# Mutating a minibinder against a ribonuclease P protein

The binder covered a sheet of strands, a neighbouring helix and nearby loops on the ribonuclease P protein component from Gemmatimonadaceae. This surface mixed many arginines and lysines with hydrophobic patches and a few acidic residues.

Target sequence: MQAVRREGKRIRTDHLEVRALASLLPYARVGFVVPKYKHSGVARNQLKRRLREIVRTRLLATLPPGDVVIRSNPAAYAASFEQLVAELEAAGERARRALAARGA

Starting binder, 70 residues: GPYLYEVPFDFLFPPGAPGATREAERDLWQRVLRLFAADANNPDYSAEERAEYRSIYESIRAQYRRLFEQ

Structure prediction before any mutation:
């Protein structure tokens, strides 16, 4: 049973779920969805800031036009910085390929 | 604009990106809402997954309404 159209197939890592959506704008946009789950608002904001800073410094300049949506799962609150960097770089590579395939 | 970067669901643009208008920001919010609405109704996902996507959708929708439907 297929929906009329499904966009942004799930790119999953140990701590993250990433979606890449085609866009008509000439640049990338990255969205962060960081649910609180059973954690404090402070912890949630810290995790969001960490993900945002990694994307800003490691990914944003090389992403092609498209919308990239990043959601953290509950385990992400216990992830090390190094784990999140590696996962975002890997998911970013997969998102870049998905967006480039549409433009080719 | 100040609406995008200081809400709980942040968005990043490249420095100096043109066309970061209120209308483009609203469009991105609507696209994200449609994504999670589709997930919440996807029969290929488990009921637990759909319920989580519904919860995320409702949270984002509440923020969207505060930002754009005042």
């Amino acid at each position: 049973m297929q929906a009329v159209r499904r966009e942004g197939k799930r790119i999953r890592t140990d701590h993250l779920e990433v979606r890449a959506l085609a866009s008509l704008l000439p640049y990338a946009r990255v969205g962060f969805v960081v649910p609180k789950y059973k954690h404090s608002g402070v912890a949630r904001n810290q995790l969001k800031r960490r993900l945002r800073e990694i994307v800003r410094t490691r990914l944003l300049a090389t992403l092609p036009p498209g919308d990239v949506v990043i959601r953290s799962n509950p385990a992400a609150y216990a992830a090390s910085f190094e784990q999140l960097v590696a996962e975002l770089e890997a998911a970013g590579e997969r998102a870049r390929r998905a967006l480039a395939a549409r433009g080719a | 604009g100040p609406y995008l970067y200081e809400v709980p669901f942040d968005f990043l643009f490249p420095p100096g990106a043109p066309g970061a208008t209120r209308e483009a920001e609203r469009d991105l919010w609507q696209r994200v809402l449609r994504l999670f609405a589709a997930d919440a109704n996807n029969p290929d996902y488990s009921a637990e997954e759909r319920a989580e996507y519904r919860s995320i959708y409702e949270s984002i929708r509440a923020q969207y309404r505060r930002l754009f439907e005042q």

The starting binder paired a short strand with the target's Val30 and Phe32 and laid two helices against the adjoining surface. Each variant was made from the running best and compared with it. All structures here were modelled, and every statement about binding is a prediction from those models, not a measurement.

## L28Q

With L28Q, the modelled interaction got weaker. Leu28, in the binder's first helix, had rested against the target's Arg29 and Asp67, whereas glutamine reached only Arg29. A polar amide probably filled this spot less well.

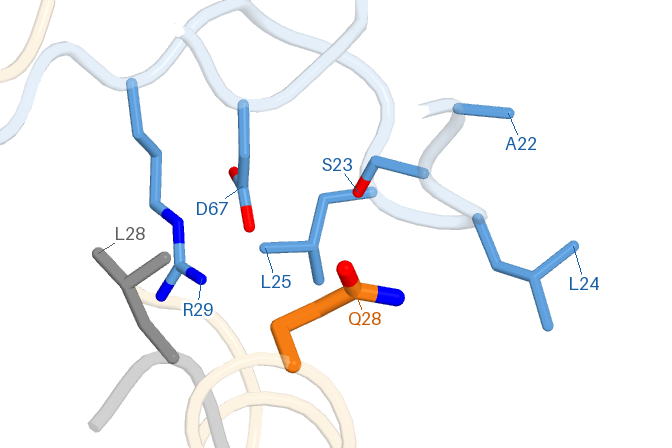
L28Q near the target's Arg29 and Asp67, with the old side chain gray, the new one orange and target residues blue. Here and below, any dashes link polar atoms that lie close in one sampled model; the text follows the consensus of the predictions, so the two can differ.

## I60L

I60L left computed binding about level. The binder's Ile60, in the second helix, had touched the target's Val33. Leucine lost that contact at little apparent cost, and the mutation was not kept.

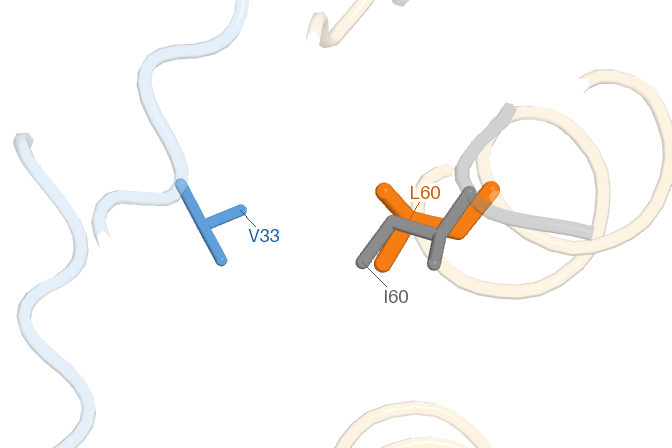
I60L beside the target's Val33.

## F9W, P43L and Y45W

Combining F9W, P43L and Y45W sent computed binding sharply down. In the binder's loops, Trp9 extended the old contact with target Val33 to Gly31 and Phe32, Trp45 stayed against target Arg10, and position 43 remained off the interface. Binder Leu35 lost target Val69, but the contacts did not explain so large a drop.

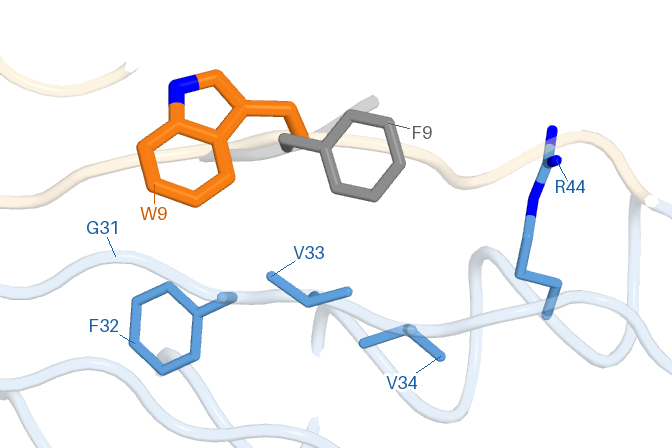
F9W with the target's Gly31, Phe32 and Val33.

## F11W, L12V and Y45R

The predicted effect of F11W, L12V and Y45R was neutral, so the running best stayed. On the binder's strand, Trp11 gained target Arg29, while Val12 gave up leucine's backbone bond to Val30 and its packing against Phe32, Arg52, Val55, Arg56 and Leu60. Binder Arg45 sat near the like charges of target Arg10 and Arg19. Why these changes cost so little was unclear.

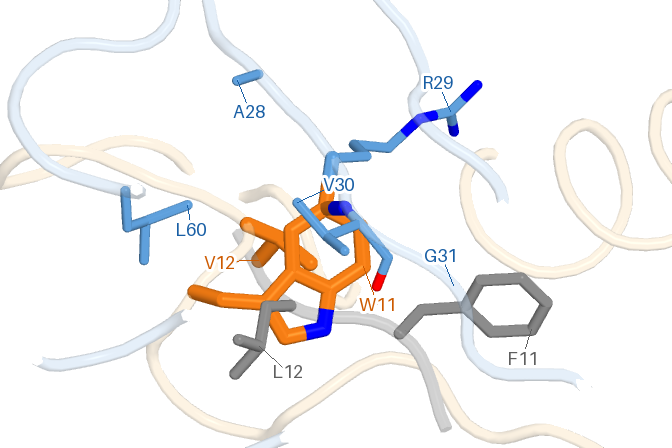
L12V and F11W near the target's Arg29, Val30 and Leu60, with the old binder laid onto the new pose.

## D10E, P14A and A62E

D10E, P14A and A62E made no real difference to the modelled interaction and were dropped. On the binder's strand, Glu10 lost the backbone bond to target Phe32 but paired with Lys48 as well as Arg52. Binder Ala14 traded packing on target Tyr27 for a backbone bond to Ala28, and position 62 stayed clear. Gains and losses may have cancelled.

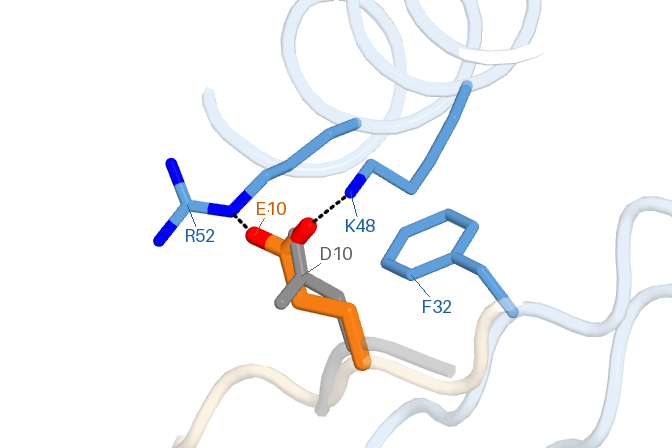
D10E with the target's Phe32, Lys48 and Arg52.

## Y45F

Computed binding held steady with Y45F, which was not carried forward. Either ring in this binder loop leaned on the target's Arg10, suggesting that the hydroxyl added little.

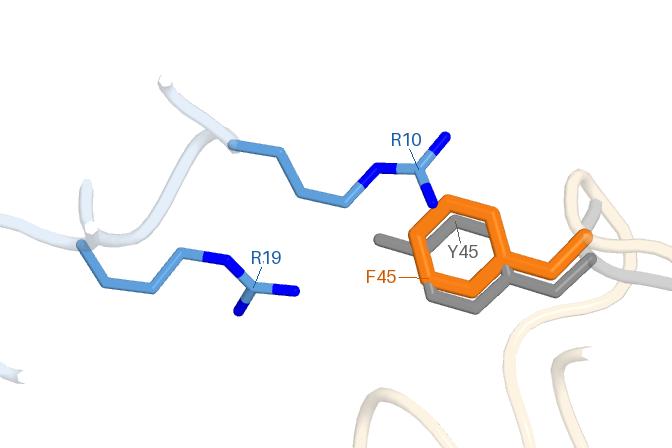
Y45F near the target's Arg10 and Arg19.

## R31Y

R31Y made the design much less likely to bind, by the model. From the first helix, binder Arg31 had formed salt bridges with target Glu7 and Asp67 and a hydrogen bond to the Ala22 backbone. Tyrosine only lay against Leu21 and Asp67. Arginine's charge and hydrogen bonds apparently outweighed any repulsion from nearby target Arg29.

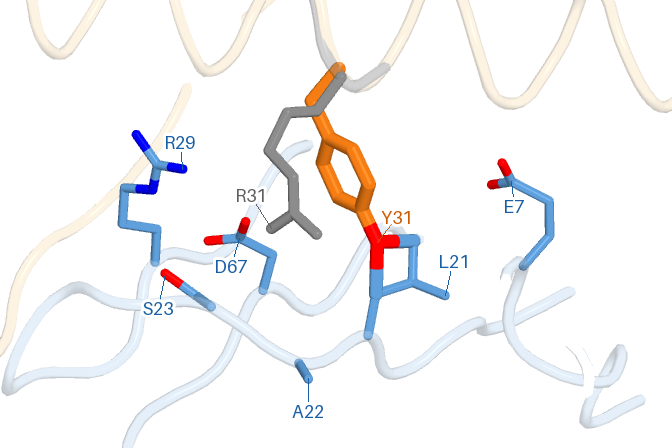
R31Y among the target's Glu7, Leu21, Ala22 and Asp67.

## E49F

E49F was computed to be unfavorable. Glu49, in the binder's second helix, had formed a salt bridge with target Arg10, while phenylalanine only grazed Arg12. Binder Arg31 also lost its bridge to target Glu7, so the cost may not have been entirely local.

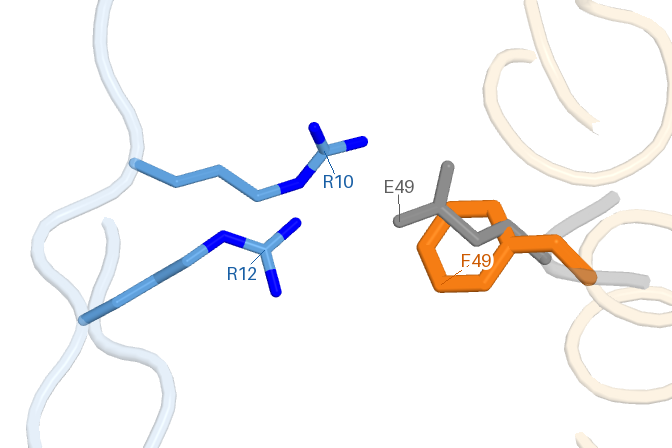
E49F beside the target's Arg10 and Arg12.

## D27E, R31N and I56Q

The modelled interaction became far weaker with D27E, R31N and I56Q. In the binder's helices, Glu27 preserved the salt bridge to target Arg29, and Gln56 added hydrogen bonds to Tyr37 and Arg71. Binder Asn31 managed just a hydrogen bond to target Asp67. Losing the arginine was the likeliest cause, though this variant did not isolate it.

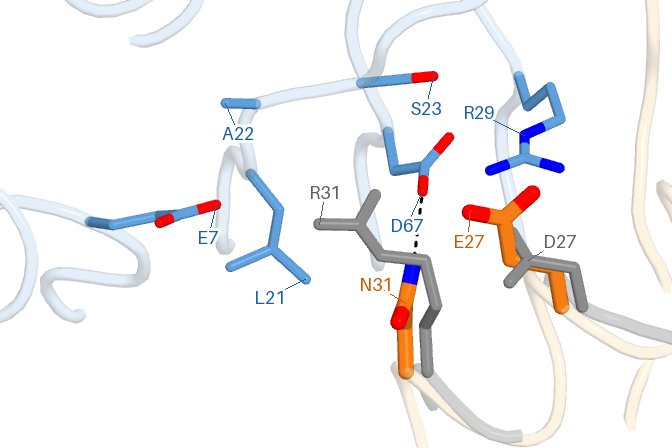
R31N and D27E near the target's Glu7, Arg29 and Asp67.

## F11I

Computed binding went up with F11I, which became the running best. Phe11, on the binder's strand, had only brushed the target, whereas the backbone of Ile11 formed a hydrogen bond with target Arg52. Elsewhere, binder Leu4, Pro14 and Arg31 gained packing against target Tyr37, Ala28 and Leu21, respectively. Beta-branched residues suit strands, so isoleucine may have helped seat this segment.

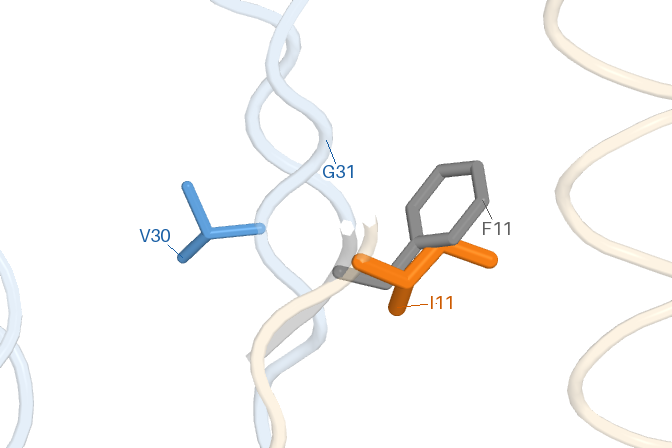
F11I alongside the target's Val30 and Gly31.

## R61Y

R61Y had no appreciable predicted effect and was set aside. Neither residue at this position in the binder's second helix made lasting contact with the target.

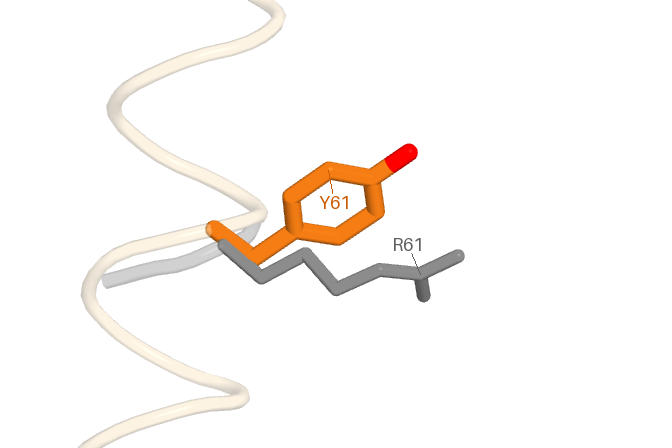
R61Y, with no target residue close enough to be drawn.

## R31Q

The predicted effect of R31Q was negative. Neutral and shorter than arginine, the binder's glutamine lost the salt bridge to target Asp67 and the bond to the Ala22 backbone, so polarity alone seemed insufficient. Binder Glu6 also let go of target Lys36.

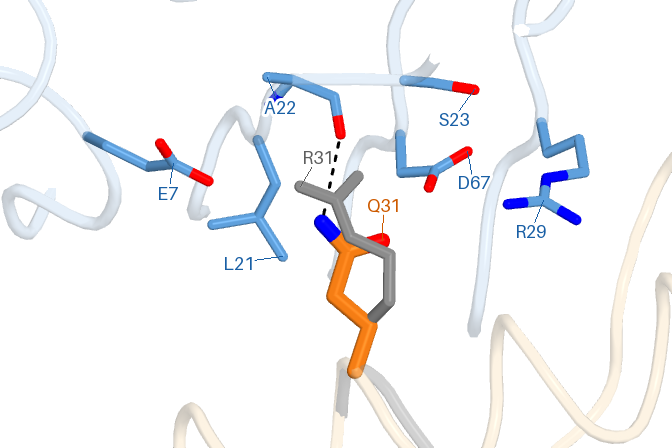
R31Q near the target's Leu21, Ala22 and Asp67.

## E6W, P15L and R31Y

Together, E6W, P15L and R31Y were computed to be strongly unfavorable. In the binder's loops, Trp6 exchanged the contacts with target Lys36 for a backbone bond to Arg44, and Leu15 lost a faint touch on Leu60. Binder Tyr31 retained only target Leu21. R31Y had been costly alone and could account for much of the drop.

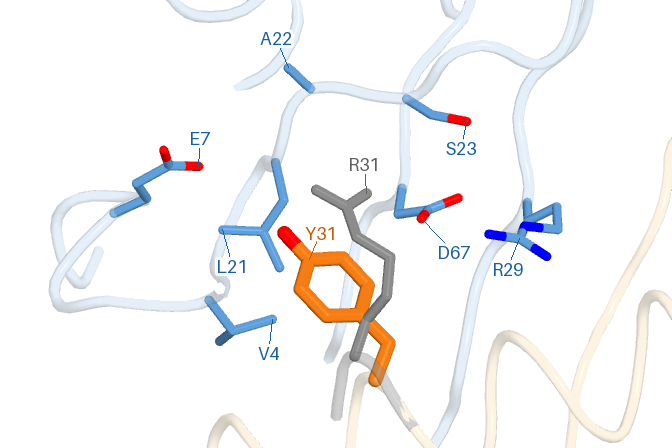
R31Y with the target's Leu21, Ala22 and Asp67.

## L4Q

With L4Q, the modelled interaction was essentially unchanged, and the running best stood. Glutamine in the binder's N-terminal loop lost leucine's packing on target Tyr37, while binder Val7 picked up target Val33, perhaps compensating.

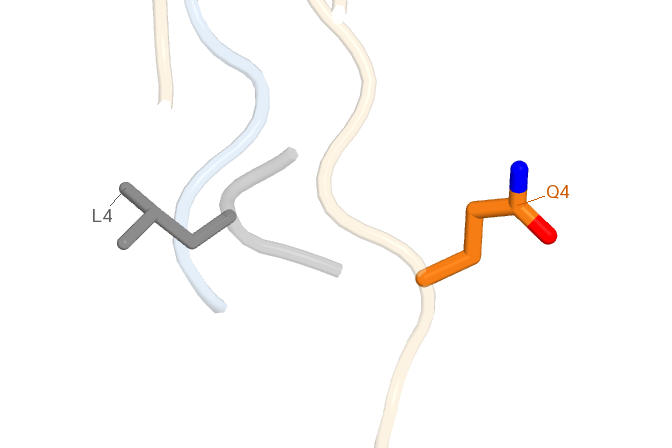
L4Q, with the old binder laid onto the new pose and no target residue near enough to be drawn.

## L4D, P8D and L28F

L4D, P8D and L28F strengthened the modelled interaction, and all were carried forward. Binder Asp4 formed a salt bridge with target Lys36 and backbone bonds with Lys36 and Tyr37. In the same loop, Asp8 replaced proline's packing on target Arg44 with a salt bridge and a backbone bond to Lys48. Binder Phe28 kept leucine's partners and spread onto target Val30, Gly31 and Val69. Acids facing lysines and a larger ring on the sheet were all plausible contributors, but none was tested alone.

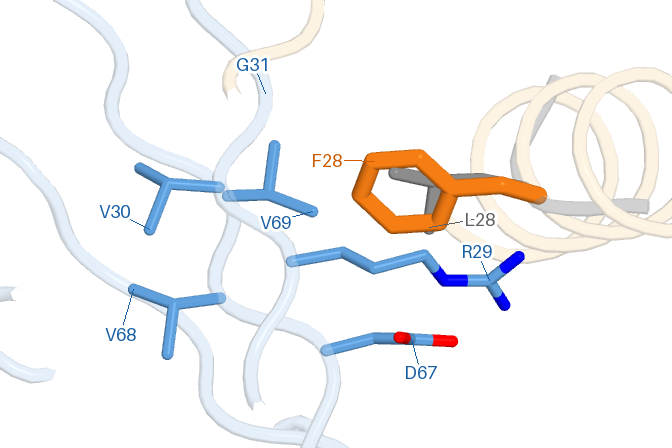
L28F against the target's Arg29, Val30, Gly31, Asp67 and Val69.

## F9M, R31E and F36P

Computed binding fell steeply with F9M, R31E and F36P. Binder Met9 lost the ring's hold on target Gly31, Phe32 and Val33, and Pro36 lost Val33 and Arg71 while possibly distorting the first helix. Binder Glu31 paired with target Arg29 but faced the like charge of Asp67. Any of these could have contributed.

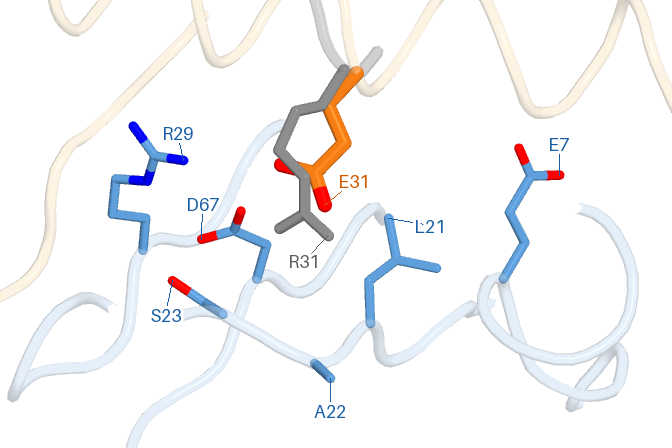
R31E near the target's Arg29 and Asp67.

## D4E, P14W and Y45E

By the model, D4E, P14W and Y45E made binding less likely. In the binder's loops, Glu4 lost target Lys36, Trp14 moved from Tyr27 and Ala28 to Leu60, and Glu45 gained a salt bridge with Arg10. Binder Tyr3 also lost target Tyr37, Lys38 and Pro74, so a loosened N-terminus may have outweighed the new charge pairing.

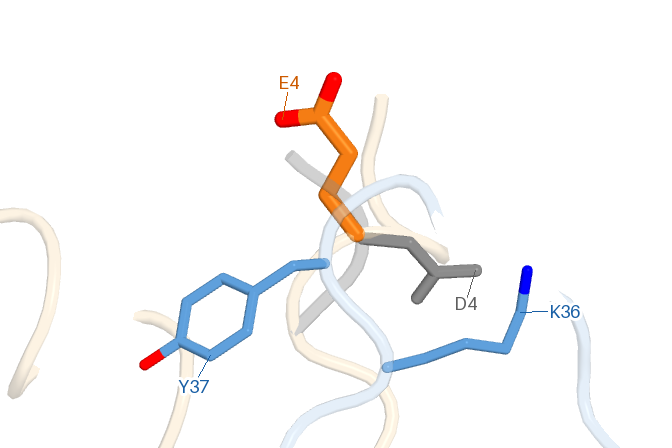
D4E beside the target's Lys36 and Tyr37.

## What this target wants from a binder

The best design carried L4D, P8D, F11I and L28F. It was predicted to bind far better than the start, with a confidently modelled interface.

Final binder: GPYDYEVDFDILFPPGAPGATREAERDFWQRVLRLFAADANNPDYSAEERAEYRSIYESIRAQYRRLFEQ

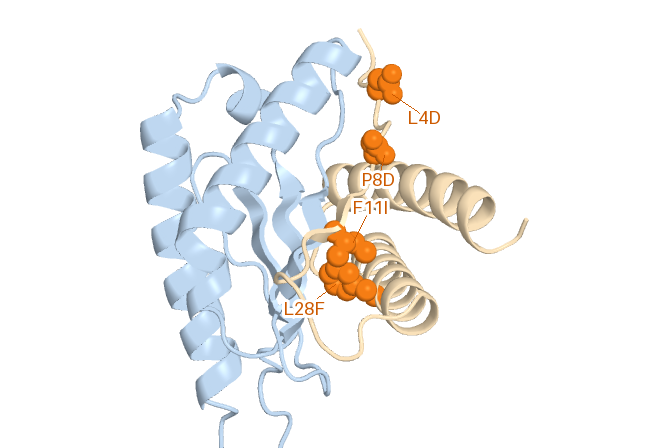
The final complex, with the target pale blue, the binder pale orange and side chains that differ from the start as orange spheres.

The predictions favored acidic residues facing the target's positive charges: binder Asp4 and Glu6 at Lys36, Asp8 at Lys48, Asp10 at Arg52, Asp27 at Arg29 and Glu49 at Arg10. Of these, only Glu49 was probed alone. The clear exception was binder position 31, where arginine reached target Asp67 and the Ala22 backbone, and every variant replacing it lowered computed binding.

The models also favored isoleucine at binder position 11, in the strand paired with the target's sheet, and a hydrophobic side chain at 28, with phenylalanine in the best design. Binder Phe9 and Phe36 covered target Val33, and variants replacing them fared much worse in the models, though always alongside other mutations. Binder positions 4, 45, 60 and 61 tolerated the single mutations tried.

The predictions argued against removing Arg31, putting glutamine at 28 or trading Glu49 for an aromatic ring. Extra contacts from a bulkier residue did not reliably raise computed binding.